User: The target is DNA-directed RNA polymerase II subunit G from core chlorophytes.

Target sequence: MFFYLALDREVELHPQFFGPRLRQTLEEKLKQTVEGTCSSKYGFIICVTQLHSVGKGVILEGSGFARFKVNYGCIVFRPFKNEVADALVTAVTNMGFFASIGPLNVFVSSHCIPDDFEYSSHGEQFVSEDEMVQIEKGCEVRLRITGAKYQNNTIFCIGTINDNYLGVLKSTVA

Starting nanobody, numbered sequentially along the chain: QVQLVESGGGLVQAGGSLRLSCAASGSILNFMYDGWYRQAPGKQRELVAAIVALEGIKYADSVKGRFTLSRDNAKNTVYLQMNSLKPEDTAVYYCNVIGREQYWGQGTQVTVSS

The predicted pose of the binder on its target:
């Protein structure tokens, strides 16, 4: 899920920012540019942790801005196939349920829910045969990610709870 | 907050066509699920058609071949093209989208006369 990476980025600044605060201004601009963004290669960039190095500026023809190559450390968040994670259920339909893992949205199809659960439209929930366990908005589930796709500057995931050691997390001492 | 605005319902004769629209307000929506449900008087709400991320489009058996679901990402709008309408298609049609939260439209009435 969370990873520390060193990444390169080109950052453009107006010459009015050249001076003793150049490094600080580059870091602020970098954070504004990359934090909270999502890419297919790195996932979500959560935060920039430090500025490792700054290359020499190159003046851009036509604009007068300078381009700096910056190497920086950051924390990223991305899913891996077969990764097990705890998720918060956000919606339940007869087709399955939706859950979140931080910035990730995960769909669990009804076919990926154990066969002893049935959908109840009255409560917008899946209920086990013995009625002891419910999957409803606000509950926590342990799921395995079975697929992910980058689309529209976000990552969509699918998962399953139909396996041993997966499913609704009960209020018990671990 | 996301608000859903439904349009395109109304009265139509059997065999006719209607196109329902559901426009979402606010920023571009990264929904995993966009779809339409319907509810006839005295019946449970039922799925009509949905786009589910990574799984494609699903239709209820009763509407396959007659209804077509599509999405215009630039307009942030989901469309339901309903052709060869039958009196049994008479219902209130609800737009439903799911991302981090679930949202429902107010409903639009579709009435198909014989």
């Amino acid at each position: 899920m969370f990873f520390y990476l060193a990444l390169d980025r080109e950052v453009e600044l107006h010459p009015q920012f050249f001076g003793p605060r150049l490094r600080q201004t580059l870091e602020e601009k970098l954070k504004q540019t990359v934090e909270g963004t999502c890419s297919s290669k790195y996932g979500f960039i959560i935060c920039v942790t430090q500025l490792h190095s700054v290359g020499k500026g190159v003046i851009l023809e036509g604009s007068g801005f300078a381009r700096f190559k910056v190497n920086y450390g950051c924390i990223v968040f991305r899913p891996f196939k077969n990764e097990v994670a705890d998720a918060l259920v956000t919606a339940v339909t007869n087709m399955g349920f939706f859950a979140s893992i931080g910035p990730l949205n995960v769909f669990v199809s009804s076919h990926c829910i154990p066969d002893d659960f049935e959908y109840s439209s009255h409560g917008e929930q899946f209920v086990s045969e013995d009625e002891m366990v419910q999957i409803e908005k606000g509950c926590e589930v342990r799921l395995r990610i079975t697929g992910a796709k980058y689309q529209n500057n976000t990552i969509f995931c699918i998962g399953t709870i139909n396996d041993n050691y997966l499913g609704v997390l009960k209020s018990t001492v671990a | 907050q996301v608000q859903l605005v439904e349009s395109g319902g109304g009265l139509v004769q059997a065999g006719g066509s209607l196109r329902l629209s559901c426009a979402a307000s606010g920023s571009i929506l990264n929904f995993m699920y966009d779809g339409w449900y319907r509810q006839a008087p005295g019946k449970q709400r039922e799925l009509v058609a949905a786009i589910v991320a990574l799984e494609g489009i699903k239709y209820a058996d009763s509407v396959k071949g007659r209804f077509t679901l599509s999405r215009d990402n630039a307009k942030n709008t989901v469309y339901l093209q309903m052709n060869s309408l039958k009196p049994e298609d008479t219902a209130v049609y609800y737009c439903n989208v799911i991302g981090r939260e679930q949202y429902w439209g107010q409903g639009t009435q579709v009435t198909v006369s014989s």

Model: All structures and changes in binding described here are predictions rather than measurements.

User: What happens with Phe31 to Met and Ile98 to Asn in the nanobody?

Model: The pair is predicted to be very harmful, leaving no reliable pose. Phe31 in CDR1 only grazes target Phe156, but Ile98 in CDR3 packs against target Ala91 and Phe98. Polar asparagine may suit that hydrophobic patch poorly.

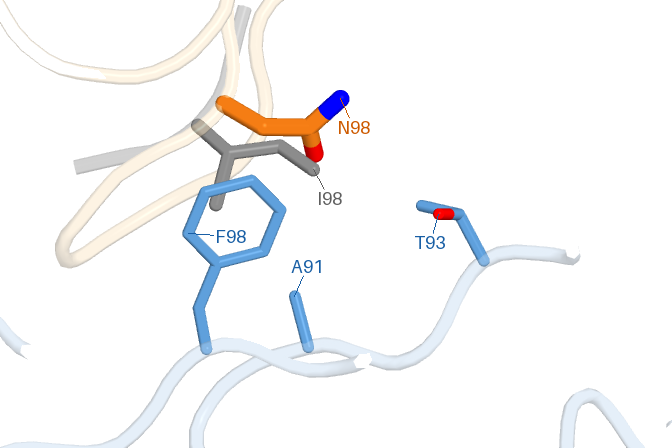
Ile98 to Asn near target Ala91 and Phe98, with the old side chain gray, the new one orange and target residues blue. These views use one predicted model apiece and draw its polar contacts as dashes; a bond that most other predictions lack is treated as absent in the text.

User: And Gly99 to Lys with Glu101 to Arg, both in CDR3?

Model: These too are predicted to be very harmful, with no dependable pose. Gly99 lies near target Thr90 and Asn105, where lysine may not fit. Glu101 forms a salt bridge with target Lys137, which arginine would be expected to repel.

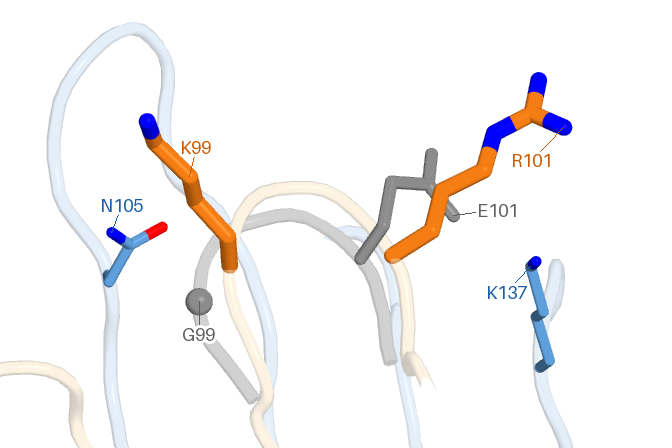
Gly99 to Lys and Glu101 to Arg, overlaid on the earlier pose near target Asn105 and Lys137.

User: How about Phe31 to Leu and Tyr33 to Leu in CDR1?

Model: The prediction is harmless but no better, so the starting design remains the incumbent. Leu31 still skims target Phe156. Leu33 keeps tyrosine's contact with target Phe98 but loses Met95. New hydrogen bonds elsewhere may offset lost packing.

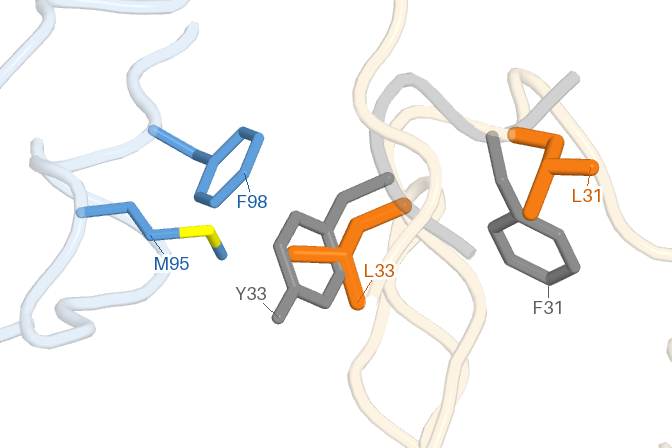
Tyr33 to Leu and Phe31 to Leu, with target Met95 and Phe98.

User: What about Ile98 to Leu with Arg100 to Tyr?

Model: Together they are predicted to be severely harmful, and the pose becomes uncertain. Leucine branches differently, perhaps spoiling the fit against target Ala91 and Phe98. Tyrosine replaces an arginine that hydrogen-bonds to the backbone of target Gly102. Either could be responsible.

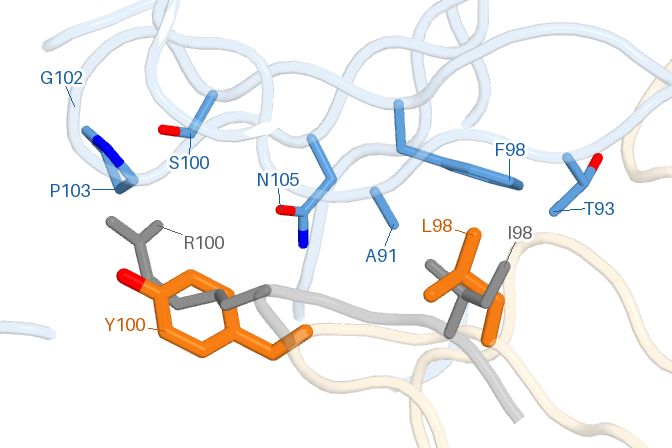
Arg100 to Tyr and Ile98 to Leu, near target Ala91, Phe98 and Gly102.

User: Leu54 to Pro with Glu101 to Lys?

Model: This design is predicted to be very harmful and has no trustworthy pose. Leu54 in CDR2 rests on target Ala148, Lys149, Phe156, Cys157 and Ile158, and proline could distort that loop. Lys101 would also put a positive charge opposite target Lys137.

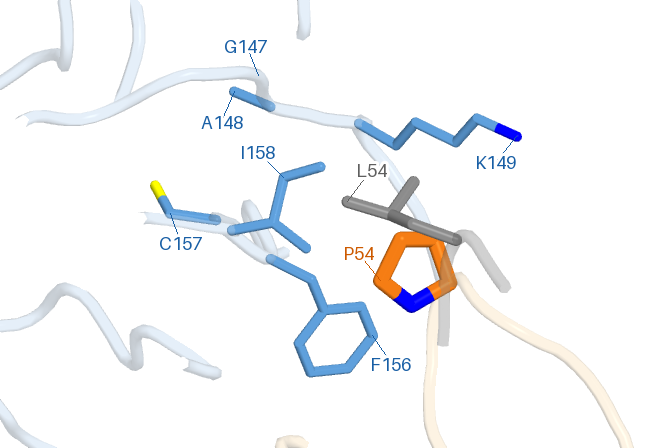
Leu54 to Pro, with target Ala148, Lys149, Phe156, Cys157 and Ile158.

User: What do Glu55 to Asp and Ile98 to Val do?

Model: They are predicted to be plainly harmful. Glu55 in CDR2 packs against target Phe107, which the shorter aspartate hardly reaches. Val98 retains target Ala91 and Phe98, while the binder's Leu54 loses target Ala148. Trimming both side chains probably loosens the packing.

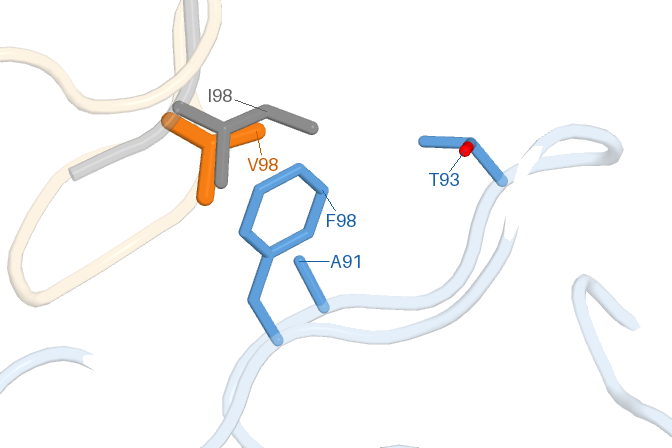
Ile98 to Val beside target Ala91, Thr93 and Phe98.

User: And Ile98 to Leu with Glu101 to Gln?

Model: The predicted effect is very harmful, with no reliable pose. Neutral glutamine cannot form the salt bridge to target Lys137, so that attraction may matter. However, leucine again reshapes the side chain facing target Ala91 and Phe98, so the cause stays open.

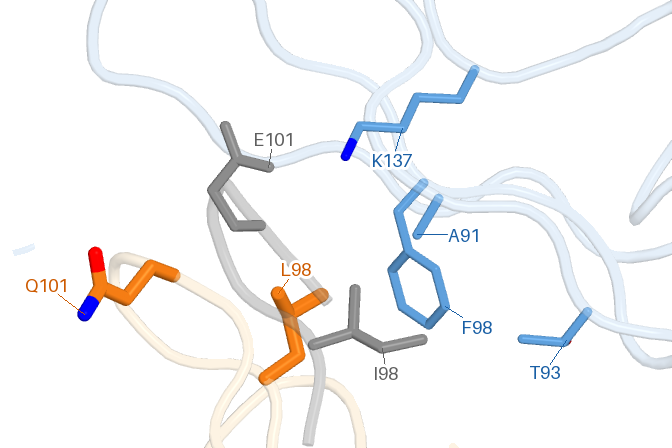
Ile98 to Leu and Glu101 to Gln, with target Ala91, Phe98 and Lys137.

User: How do Asn30 to Arg and Ala53 to Met fare?

Model: They are predicted to be harmless, without improving on the incumbent. Asn30 in CDR1 packs against target Thr154 and Phe156, which arginine merely brushes. Met53 in CDR2 keeps target Phe156 and adds Gln151, but neighboring Leu54 loses target Ala148 and Cys157.

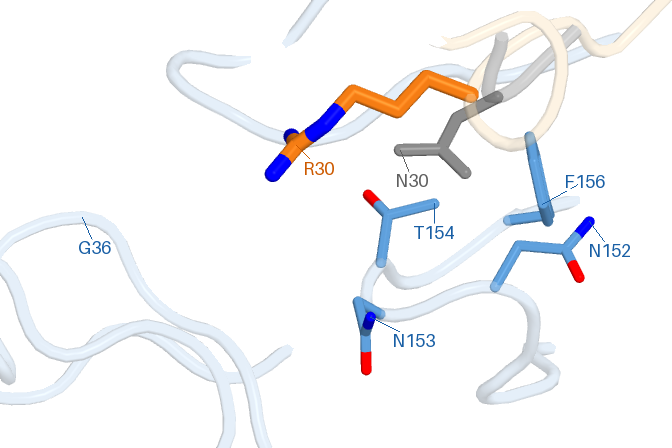
Asn30 to Arg near target Asn153, Thr154 and Phe156.

User: Asn30 to Thr with Tyr33 to Phe?

Model: The predicted effect is neutral. Thr30 keeps target Thr154 and Phe156 and adds Asn152. Phe33 packs against target Met95 and Phe98 as tyrosine does, suggesting that the hydroxyl is dispensable.

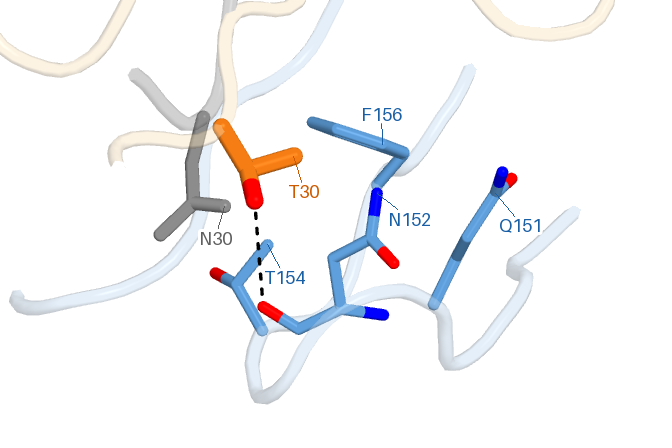
Asn30 to Thr beside target Asn152, Thr154 and Phe156.

User: What about Met32 to Trp and Tyr33 to Trp?

Model: This pair is predicted to be clearly harmful, and its pose is uncertain. Met32 in CDR1 nestles among target Phe98, Asn105, Val106, Phe107 and Phe156, while Tyr33 lies against target Met95 and Phe98. Two rigid tryptophans may be too bulky there.

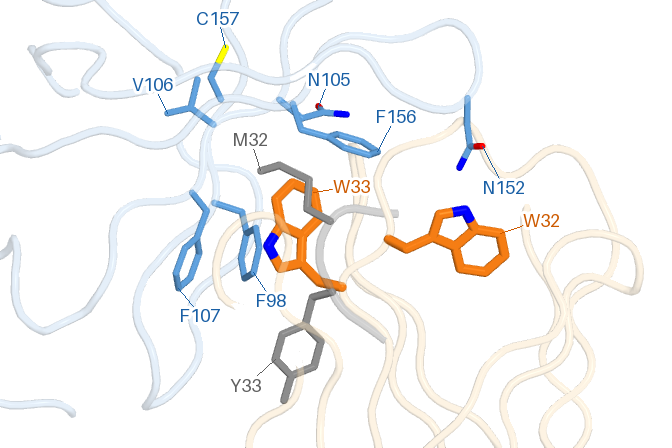
Met32 to Trp and Tyr33 to Trp, overlaid on the earlier pose near target Phe98, Phe107 and Phe156.

User: And Leu54 to Tyr with Arg100 to Gly?

Model: These are predicted to be harmless, with no real gain. Tyr54 trades packing against target Ala148 and Cys157 for hydrogen bonds to the backbone of target Lys149 and Phe156. Gly100 gives up arginine's bond to target Gly102, but its backbone bonds to target Thr90. The exchanges may balance out.

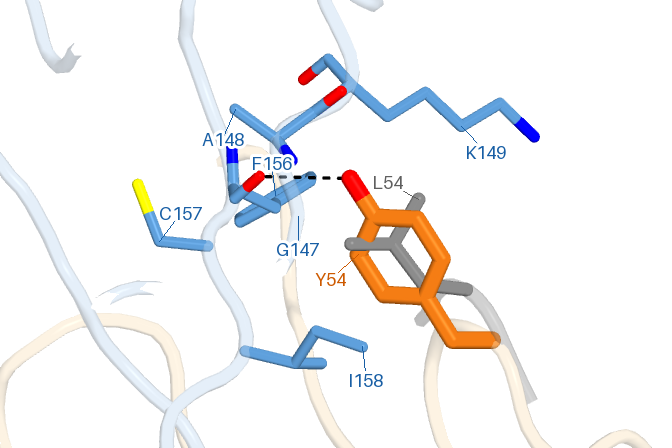
Leu54 to Tyr, with target Ala148, Lys149, Phe156 and Ile158.

User: What happens with Val52 to Ile and Ala53 to Val in CDR2?

Model: The pair is predicted to be helpful and becomes the incumbent. Ile52 keeps target Phe107 and now reaches Met95, while Val53 stays on target Phe156. Slightly larger hydrophobic side chains plausibly fill the space better, though neither mutation can be credited alone.

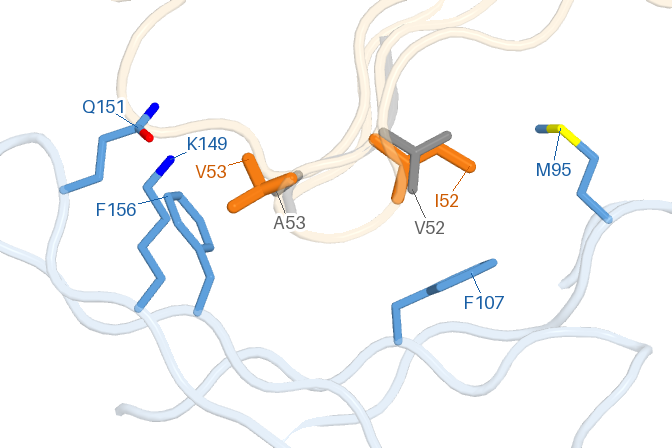
Ala53 to Val and Val52 to Ile, with target Met95, Phe107 and Phe156.

User: On that incumbent, what about Met32 to Leu and Arg100 to Tyr?

Model: They are predicted to be very harmful, leaving no dependable pose. Branched leucine may fit among target Phe98, Phe107 and Phe156 less well than flexible methionine. Tyr100, replacing the arginine bonded to target Gly102, is also suspect. Since glycine was tolerated there, the ring's bulk is likelier to matter than the lost bond.

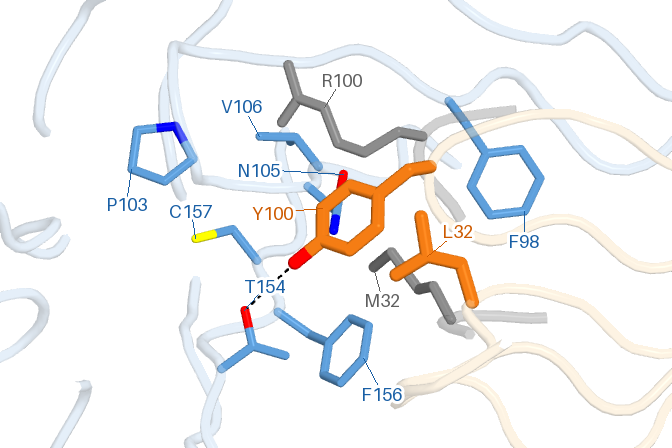
Met32 to Leu and Arg100 to Tyr, near target Phe98, Asn105 and Phe156.

User: Tyr33 to Met with Ile57 to Thr?

Model: This design is predicted to be helpful, and both mutations join the incumbent. Met33 keeps target Met95 and Phe98, perhaps molding to them better than a ring. Position 57 in CDR2 makes no lasting target contact before or after. The binder's Glu55 gains target Ile158, while Met32 loses target Val106 and Arg100 loses its bond to target Gly102. The contacts alone do not settle why the design improves.

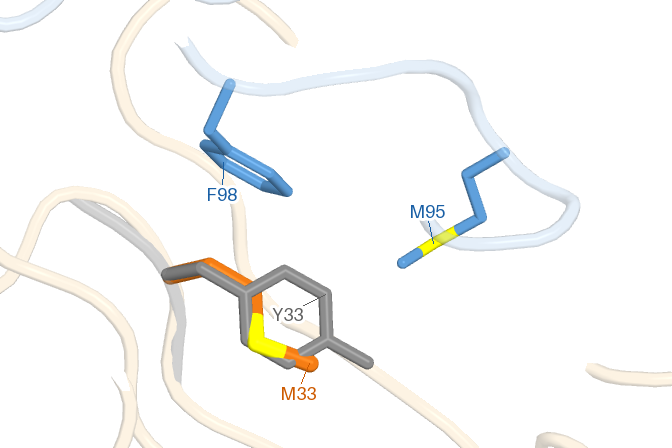
Tyr33 to Met against target Met95 and Phe98.

User: And Lys58 to Phe with Gln102 to Leu?

Model: The predicted result is very harmful, so the incumbent stays. Phe58 in CDR2 packs against target Met95 as lysine does, and Leu102 in CDR3 packs against target Ala91, which glutamine only grazes. These contacts do not explain the decline.

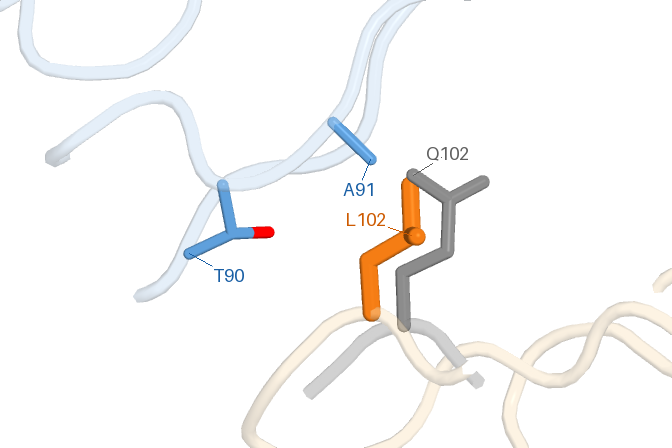
Gln102 to Leu near target Thr90 and Ala91.

User: Which design is best overall?

Model: The one carrying Tyr33 to Met, Val52 to Ile, Ala53 to Val and Ile57 to Thr. It is predicted to be far better than the start, with moderate confidence in its interface.

Final sequence: QVQLVESGGGLVQAGGSLRLSCAASGSILNFMMDGWYRQAPGKQRELVAAIIVLEGTKYADSVKGRFTLSRDNAKNTVYLQMNSLKPEDTAVYYCNVIGREQYWGQGTQVTVSS

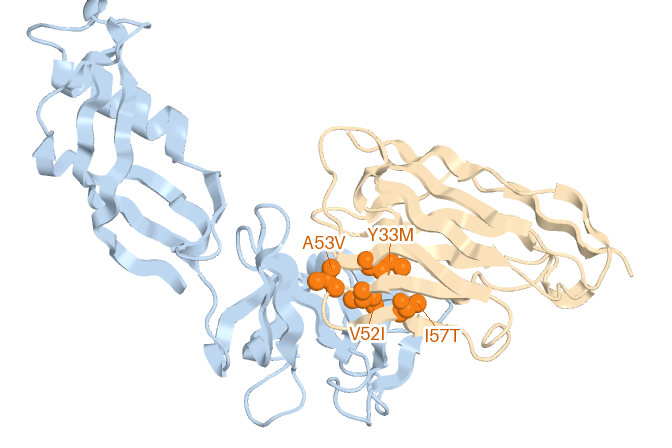
The final complex, with the target pale blue, the binder pale orange and side chains that differ from the start as orange spheres.

User: What does this target want from a binder?

Model: The predictions favor well-fitted hydrophobic side chains over target Met95, Phe98, Phe107 and Phe156. On the binder, that means flexible methionines at 32 and 33, modest branched residues at 52 and 53, and isoleucine at 98. Leucine at 54 covers the target strands around Lys149 and Ile158, though tyrosine is tolerated. Position 55 seems to need glutamate's length to reach target Phe107, while 30 and 31 are more forgiving.

Every design replacing the binder's Ile98 or Glu101 is predicted to be harmful, so both are worth keeping, although the Glu101 salt bridge is not among the final design's contacts. The predictions also disfavor paired tryptophans at 32 and 33, tyrosine at 100, and Phe58 with Leu102. Because mutations come in pairs, these preferences for individual positions remain inferences.